Client: Here are the two sequences.
The target, acylphosphatase from Roseivivax: MAEIAAKVTVRGKVQGVGYRAYVQEKAAGAHVRGWVRNAEDGSVEALLAGEALDIEKVVQEMRGGPSGAQVEDVQSAPASTDEARGCKDLVVRQ
The starting design, a 90-residue minibinder: SNGVDTAKYMRLVIKVARKARGLSPRDAMREIKKLIKEVERAIKKQEKKNKKHKAKTKKEAKKQEEEMKIMHAFRDSLVDLYEKYKRLAQ

Computed backbone of the complex, before any changes:
């Protein structure tokens, strides 16, 4: 099945609130693989690989975030599926 | 602007994917092919801009190069999707 990839950047009160675990949960439910990490600038960055509509589902869930988060901005752009190489599910990275 | 509006192409692929759910394989191929051509035009246009207006810093040059690499990879992913529907239409 053909996959695409998206790089997603989430800004707001999004670190230290369970955001990465939230993304893992939503990605698993949507059959999306890749990685998620806390960026040094305070954002959360994710690389999502899967079918286009499944990626969209995860991105929409990310706009809400877990109950402790305050999501101010979510930006997504195309990425290479090579960036998800070796990821069988959504893994947390440093 | 000096770069590709990559967010536009994420919106377009989502729109095409939604439309394709209601289409025959042949009609889905047609919609995907339209998007491939749009991406190819964007790549060609940006390559001309990059040649004409060269990056002034190493950081800017790397960004231009990475952006084009991503767009080519995205185009290749759409071709794979097109080929999936082509096989279904046979």
């Amino acid at each position: 099945m053909a996959e695409i990839a998206a790089k997603v950047t989430v800004r707001g009160k999004v670190q230290g609130v369970g955001y990465r675990a939230y993304v893992q949960e939503k990605a698993a439910g949507a059959h999306v693989r890749g990685w998620v990490r806390n960026a040094e600038d305070g954002s959360v960055e994710a690389l999502l690989a899967g079918e286009a509509l499944d990626i969209e589902k995860v991105v929409q869930e990310m706009r809400g975030g877990p109950s402790g988060a305050q999501v101010e901005d979510v930006q997504s752009a195309p990425a290479s599926t090579d960036e998800a190489r070796g990821c069988k599910d959504l893994v947390v990275r440093q | 602007s000096n770069g590709v509006d990559t967010a536009k192409y994420m919106r377009l692929v989502i729109k095409v994917a939604r439309k394709a759910r209601g289409l025959s394989p042949r009609d889905a191929m047609r919609e995907i092919k339209k998007l491939i051509k749009e991406v190819e035009r964007a790549i060609k246009k940006q390559e001309k801009k990059n040649k004409k207006h060269k990056a002034k810093t190493k950081k800017e040059a790397k960004k231009q190069e990475e952006e084009m690499k991503i767009m080519h990879a995205f185009r290749d992913s759409l071709v794979d999707l097109y080929e999936k529907y082509k096989r279904l239409a046979q």
Where do they meet?

Consultant: The site includes the target's strand residues I4 to A6 and S76 to P78, adjoining loops, and a helix carrying A52, L53, I55 and E56. The binder's helix 1 runs from M10, on the strands, to R21, on that target helix, while its helix 3 rests on the target's P78 and S80. Nothing here is measured in a lab: structures and outcomes alike are computed. Each step modifies the parent, meaning the best design so far.

Client: S77N in the binder: good idea or bad idea for binding?

Consultant: Good idea; predicted affinity rises. The serine, in helix 3, only grazes the target's E3 and I4. Asparagine packs against I4 and hydrogen-bonds to the backbone of A5, so its longer reach probably anchors the helix to that strand. This becomes the parent.

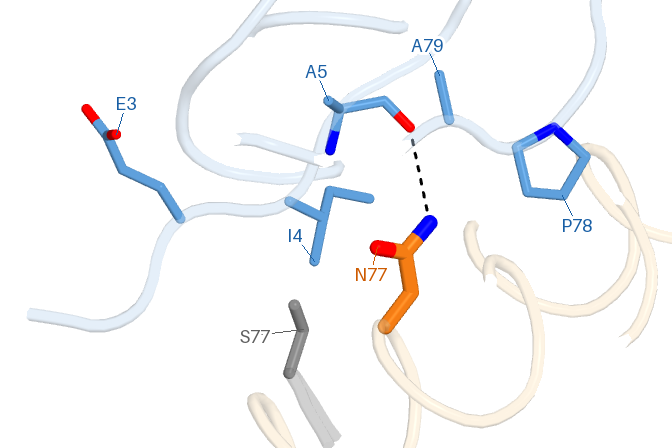
S77N beside the target's E3, I4 and A5, with the old side chain gray, the new one orange and target residues blue. Throughout, dashed lines are the polar contacts of just the one model drawn; the discussion ignores those that don't recur across predictions.

Client: How does I14N+N77F affect recognition of the target?

Consultant: Predicted recognition suffers badly, and no reliable pose emerges. In helix 1, isoleucine's packing on the target's A52 and E56 is entrusted to a polar residue, while phenylalanine cannot make asparagine's side-chain hydrogen bond. Either replacement could be responsible.

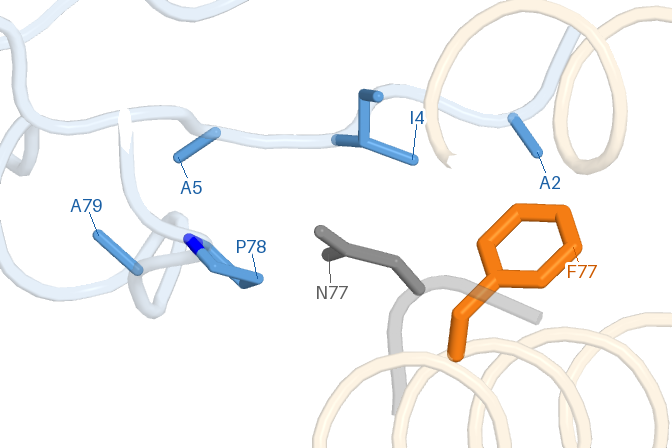
N77F near the target's I4 and A5.

Client: Does T6M undermine what the parent does well?

Consultant: Yes, predicted binding weakens. The helix 1 threonine sits against the target's A77, whereas methionine only brushes S76, A77 and P78. A long, flexible chain seems to settle less well here.

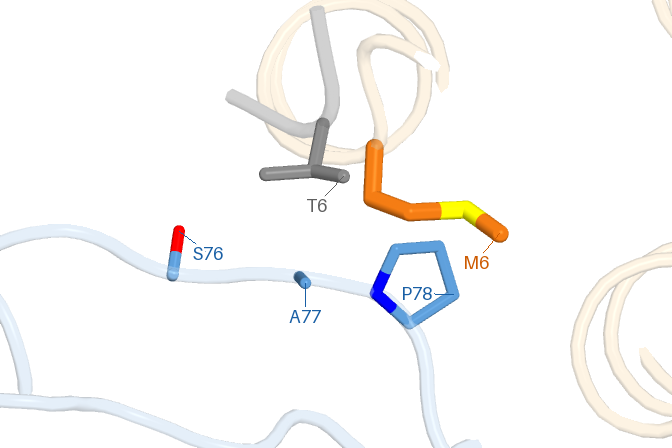
T6M beside the target's S76, A77 and P78.

Client: Is binding lower or higher after R18L?

Consultant: Lower, by prediction. Leucine keeps this helix 1 position against the target's L53 but cannot form arginine's salt bridge with E56, the likely cost. The binder's I70 also leaves the target's A77.

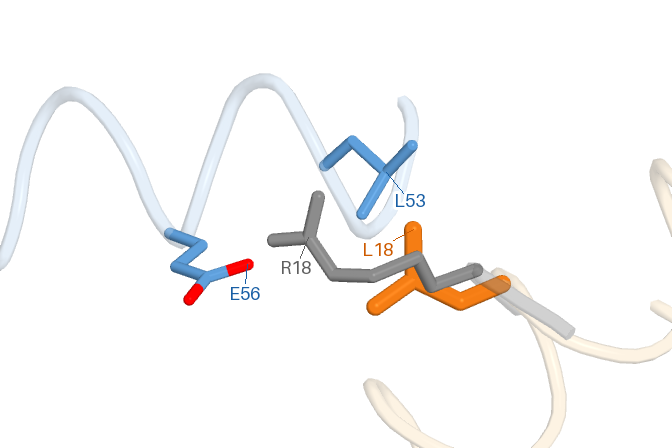
R18L with the target's L53 and E56.

Client: Say what A7Y does to the interaction.

Consultant: It loosens the modelled interaction. Alanine, in helix 1, hardly reaches the target's S76; tyrosine hydrogen-bonds to the target's R63 and V74 backbone. Those added bonds leave the decline unexplained.

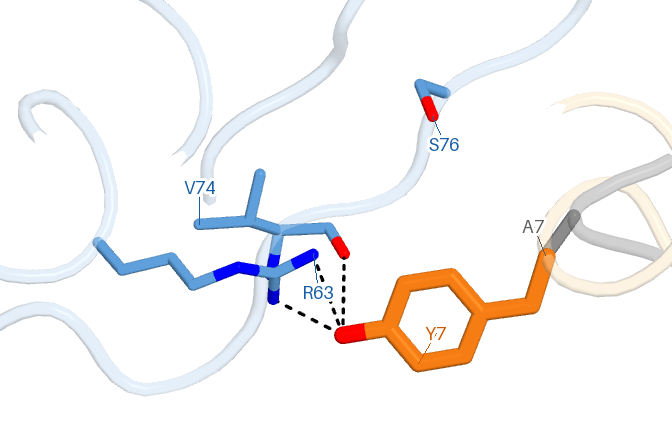
A7Y among the target's R63, V74 and S76.

Client: Is M10T a good or bad idea?

Consultant: Bad; predicted binding drops sharply, with no trustworthy pose. Methionine lies across the target's A6, S76, A77 and P78. Threonine is probably too short and polar to cover that largely nonpolar patch.

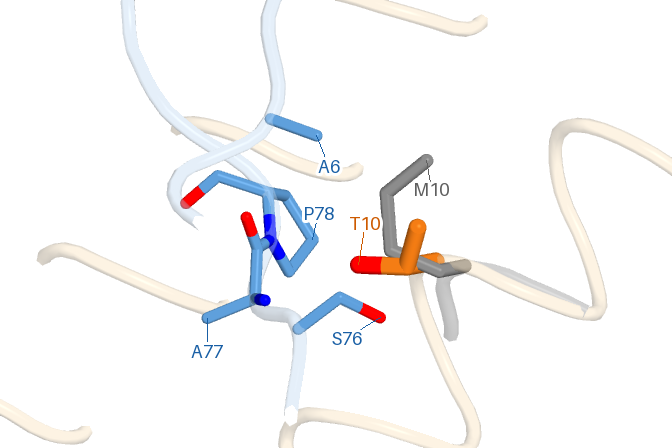
M10T facing the target's A6 and S76 to P78.

Client: Help me understand the effect of M10F on recognition.

Consultant: Predicted recognition improves. Phenylalanine keeps the target's A6, S76 and A77, and trades P78 for I55. Its flat hydrophobic ring plausibly fills the space between the target's strands and helix better. The parent now carries M10F+S77N.

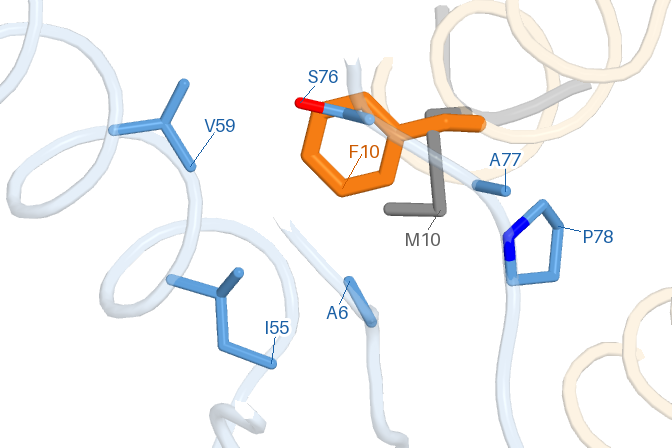
M10F among the target's A6, I55 and S76 to P78.

Client: Does R18L undermine this parent?

Consultant: Yes, severely, in the prediction. Again contact with the target's L53 survives and the bridge to E56 disappears. Seeing that in both backgrounds strengthens the inference that the charge pair matters.

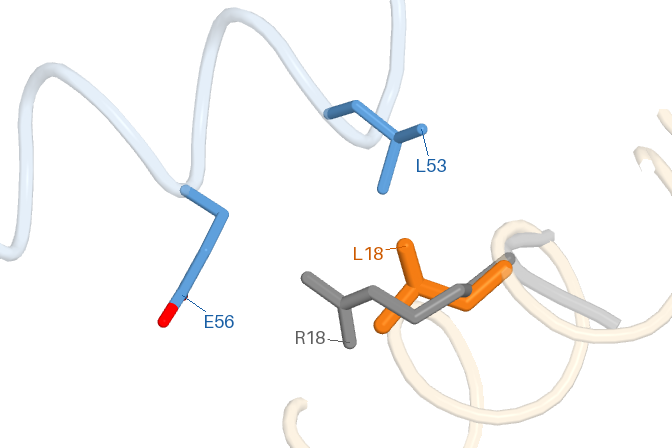
R18L beside the target's L53 and E56.

Client: Lower or higher binding with A7S+A73R?

Consultant: Much lower, as computed. Serine gains hydrogen bonding to the target's S76 backbone, and arginine, in helix 3, keeps alanine's contacts with the target's P78 and A79. However, the binder's I70 comes off the target's A77 and P78. Arginine's bulk may displace it, but neither replacement is tested alone.

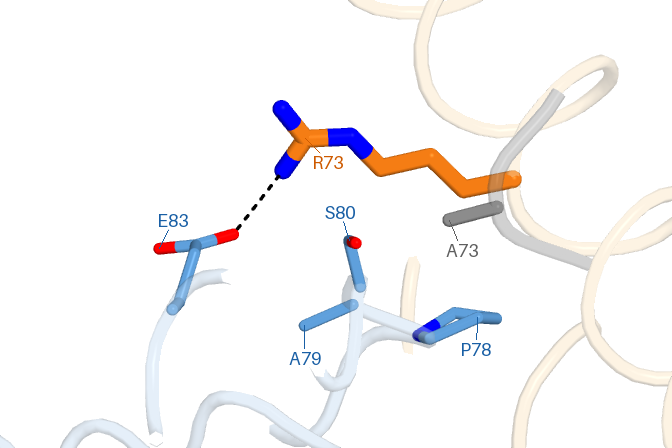
A73R near the target's P78, A79 and S80.

Client: What does A17Y do to the interaction?

Consultant: Nothing notable; the predicted interaction holds. Tyrosine, in helix 1, packs on the target's A52 and L53, which alanine only skims. But the pose shifts, and the binder's F10 exchanges the target's I55 and S76 for I4 and P78. Gains and losses may cancel, and the parent stays.

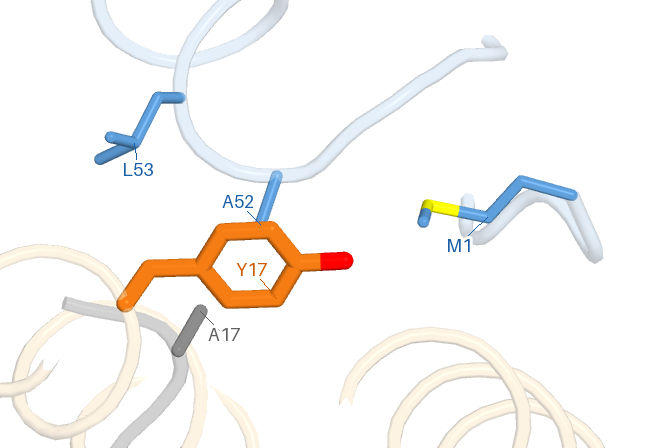
A17Y beside the target's A52 and L53.

Client: F10W+F74V: good idea or bad?

Consultant: Bad; predicted affinity falls steeply. In a shifted pose, tryptophan contacts the target's I4, A6 and P78, giving up I55, S76 and A77. In helix 3, valine loses phenylalanine's hold on the target's P78 and just grazes I4. The binder's E66 also nears the target's like-charged E83. An oversized ring, a shrunken side chain or both could be at fault.

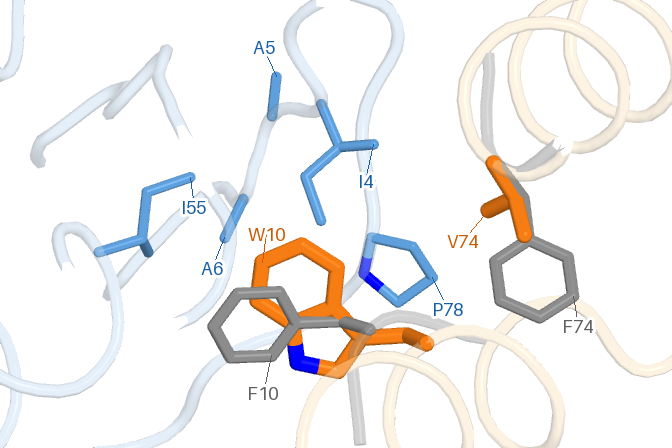
F10W+F74V near the target's I4, A6, I55 and P78, with the old binder laid onto the new pose.

Client: How well is the target recognised after F10L+R21I?

Consultant: Less well, by prediction. Leucine covers the target's A6, A77 and P78 but misses I55 and S76, and isoleucine scarcely meets the target's L53, where arginine rests. Both shorter side chains plausibly lose useful packing, though their effects cannot be separated.

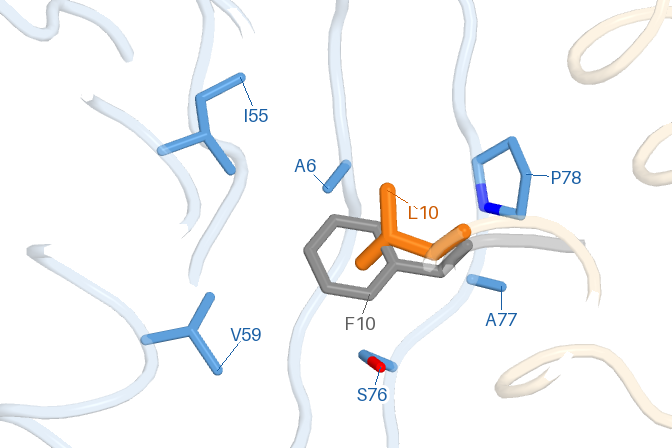
F10L among the target's A6, I55, A77 and P78.

Client: Does N77D undermine the parent?

Consultant: Yes, predicted binding falls a long way. Aspartate abandons the target's I4 and A5 backbone and bonds to its T81 instead, while the binder's I70 loses the target's A77 and P78. Aspartate resembles asparagine in shape, but is negative and lacks a side-chain hydrogen-bond donor, which may explain the move.

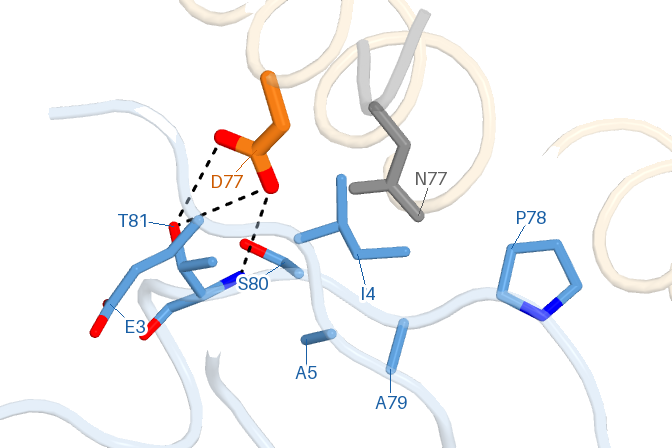
N77D with the target's I4, A5 and T81.

Client: Does binding go down or up with I70L?

Consultant: Down, in the model. Isoleucine, in helix 3, packs on the target's A77 and P78, while leucine makes only glancing contact. They are equal in size, so the position of the branch probably matters.

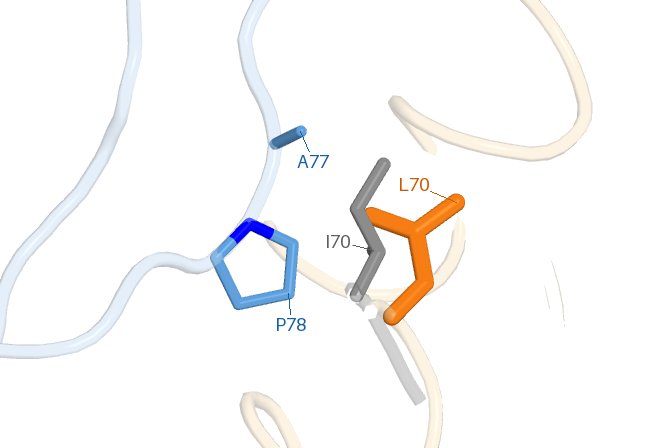
I70L beside the target's A77 and P78.

Client: Tell me what K84R does to the interaction.

Consultant: It is predicted to loosen it. Both side chains, late in helix 3, touch the target's A2 and form a salt bridge with E51, so the contacts offer no explanation.

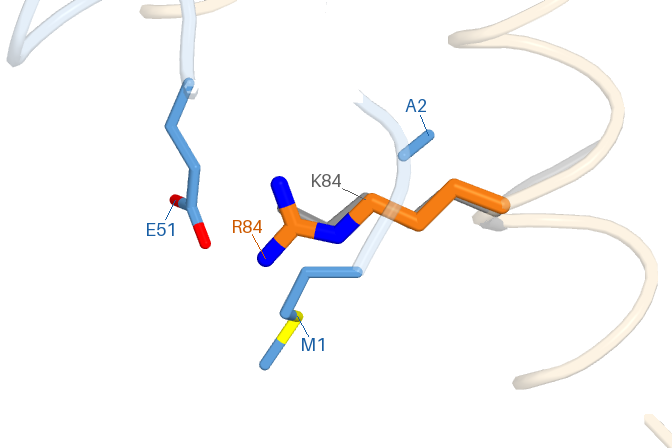
K84R near the target's A2 and E51.

Client: Good idea or bad idea: L81I?

Consultant: Neither, really; predicted binding holds steady. Either helix 3 residue only skirts the target's A2 and I4, suggesting a peripheral position. The binder's I70 slips off the target's P78 without evident cost. The parent is unchanged.

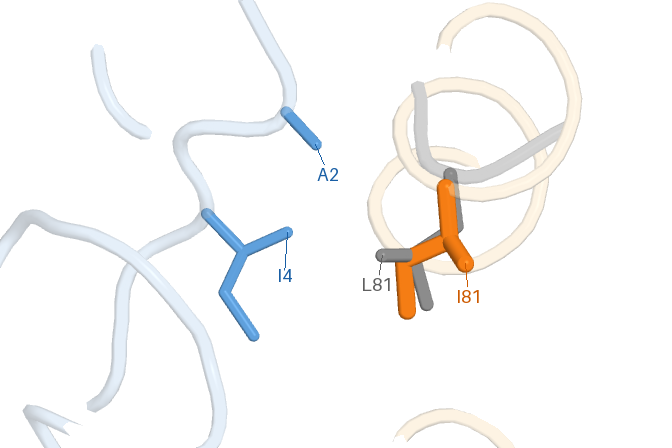
L81I beside the target's A2 and I4.

Client: What is the effect of V13W on recognition?

Consultant: Predicted recognition suffers greatly, and no dependable pose remains. Valine, in helix 1, lightly touches the target's I4 and A52. Light contact need not mean spare room, and tryptophan probably cannot fit.

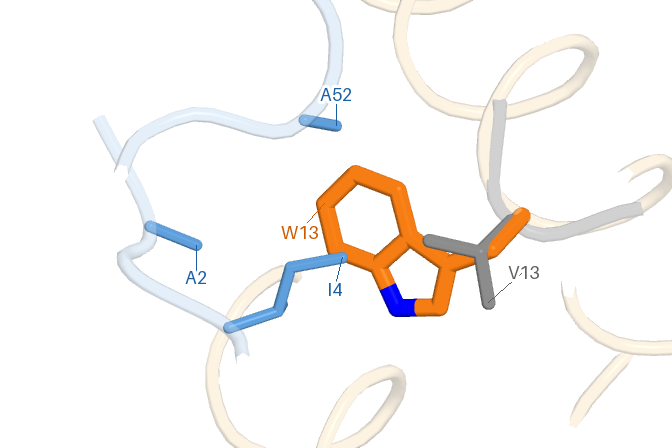
V13W near the target's I4 and A52.

Client: Does I70R undercut the parent's strengths?

Consultant: Yes, heavily, as modelled. Arginine gives up the packing on the target's A77 and P78, gaining a salt bridge with E83 but approaching the target's positive K7. As with leucine, losing that snug fit seems costly, and the bridge does not compensate.

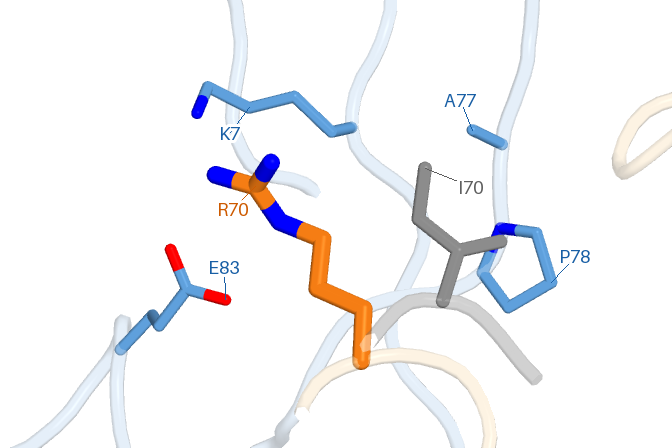
I70R with the target's K7, A77, P78 and E83.

Client: Is binding lower or higher after I14F+N77H?

Consultant: Much higher, by prediction. Phenylalanine keeps isoleucine's contacts with the target's A52 and E56 and adds I4 and I55. Histidine retains the target's I4, adds M1, E51 and A52, and swaps the A5 hydrogen bond for bonds to the A2 and A52 backbones. The pose shifts, and the binder's F10 releases the target's I55 and gains P78. The rings plausibly tie the target's first strand and helix to the binder, though neither can be credited alone. This becomes the parent.

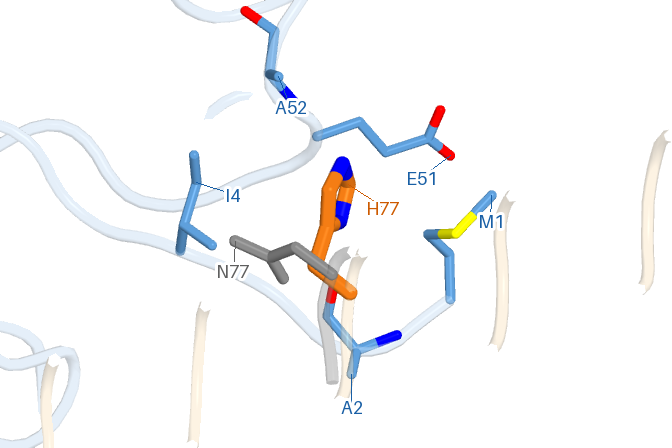
N77H among the target's M1, A2, I4, E51 and A52, with the old binder laid onto the new pose.

Client: Which design is best overall?

Consultant: That one, M10F+I14F+S77H relative to the start. Its modelled interface is confident, and its predicted binding is far better than the starting design's.
Its sequence: SNGVDTAKYFRLVFKVARKARGLSPRDAMREIKKLIKEVERAIKKQEKKNKKHKAKTKKEAKKQEEEMKIMHAFRDHLVDLYEKYKRLAQ

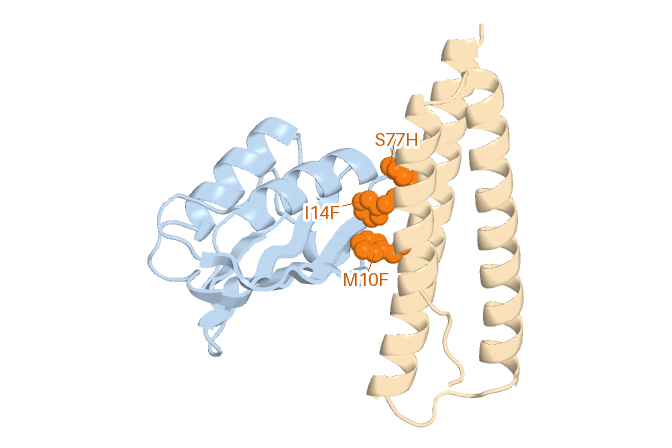
The final complex, with the target pale blue, the binder pale orange and side chains differing from the start as orange spheres.

Client: So what does this target want from a binder?

Consultant: The predictions favor well-fitted hydrophobic packing, flanked by polar anchors. In binder helix 1, they favor phenylalanine at 10, over the target's A6 and S76 to P78, and arginine at 18, paired with the target's E56. In helix 3, they favor isoleucine at 70, against the target's P78, and a residue at 77 able to donate a hydrogen bond to the target's backbone. Asparagine helps there, and the best result pairs histidine with a binder phenylalanine at 14, covering the target's I4, A52 and I55.

They disfavor a small polar residue at binder position 10, tryptophan at 13, leucine at 18, leucine or arginine at 70, and aspartate at 77. The replacements at 17 and 81 change little, while those at 6, 7 and 84 weaken predicted binding. An extra hydrogen bond or salt bridge is no guarantee of a gain, especially when it displaces packing.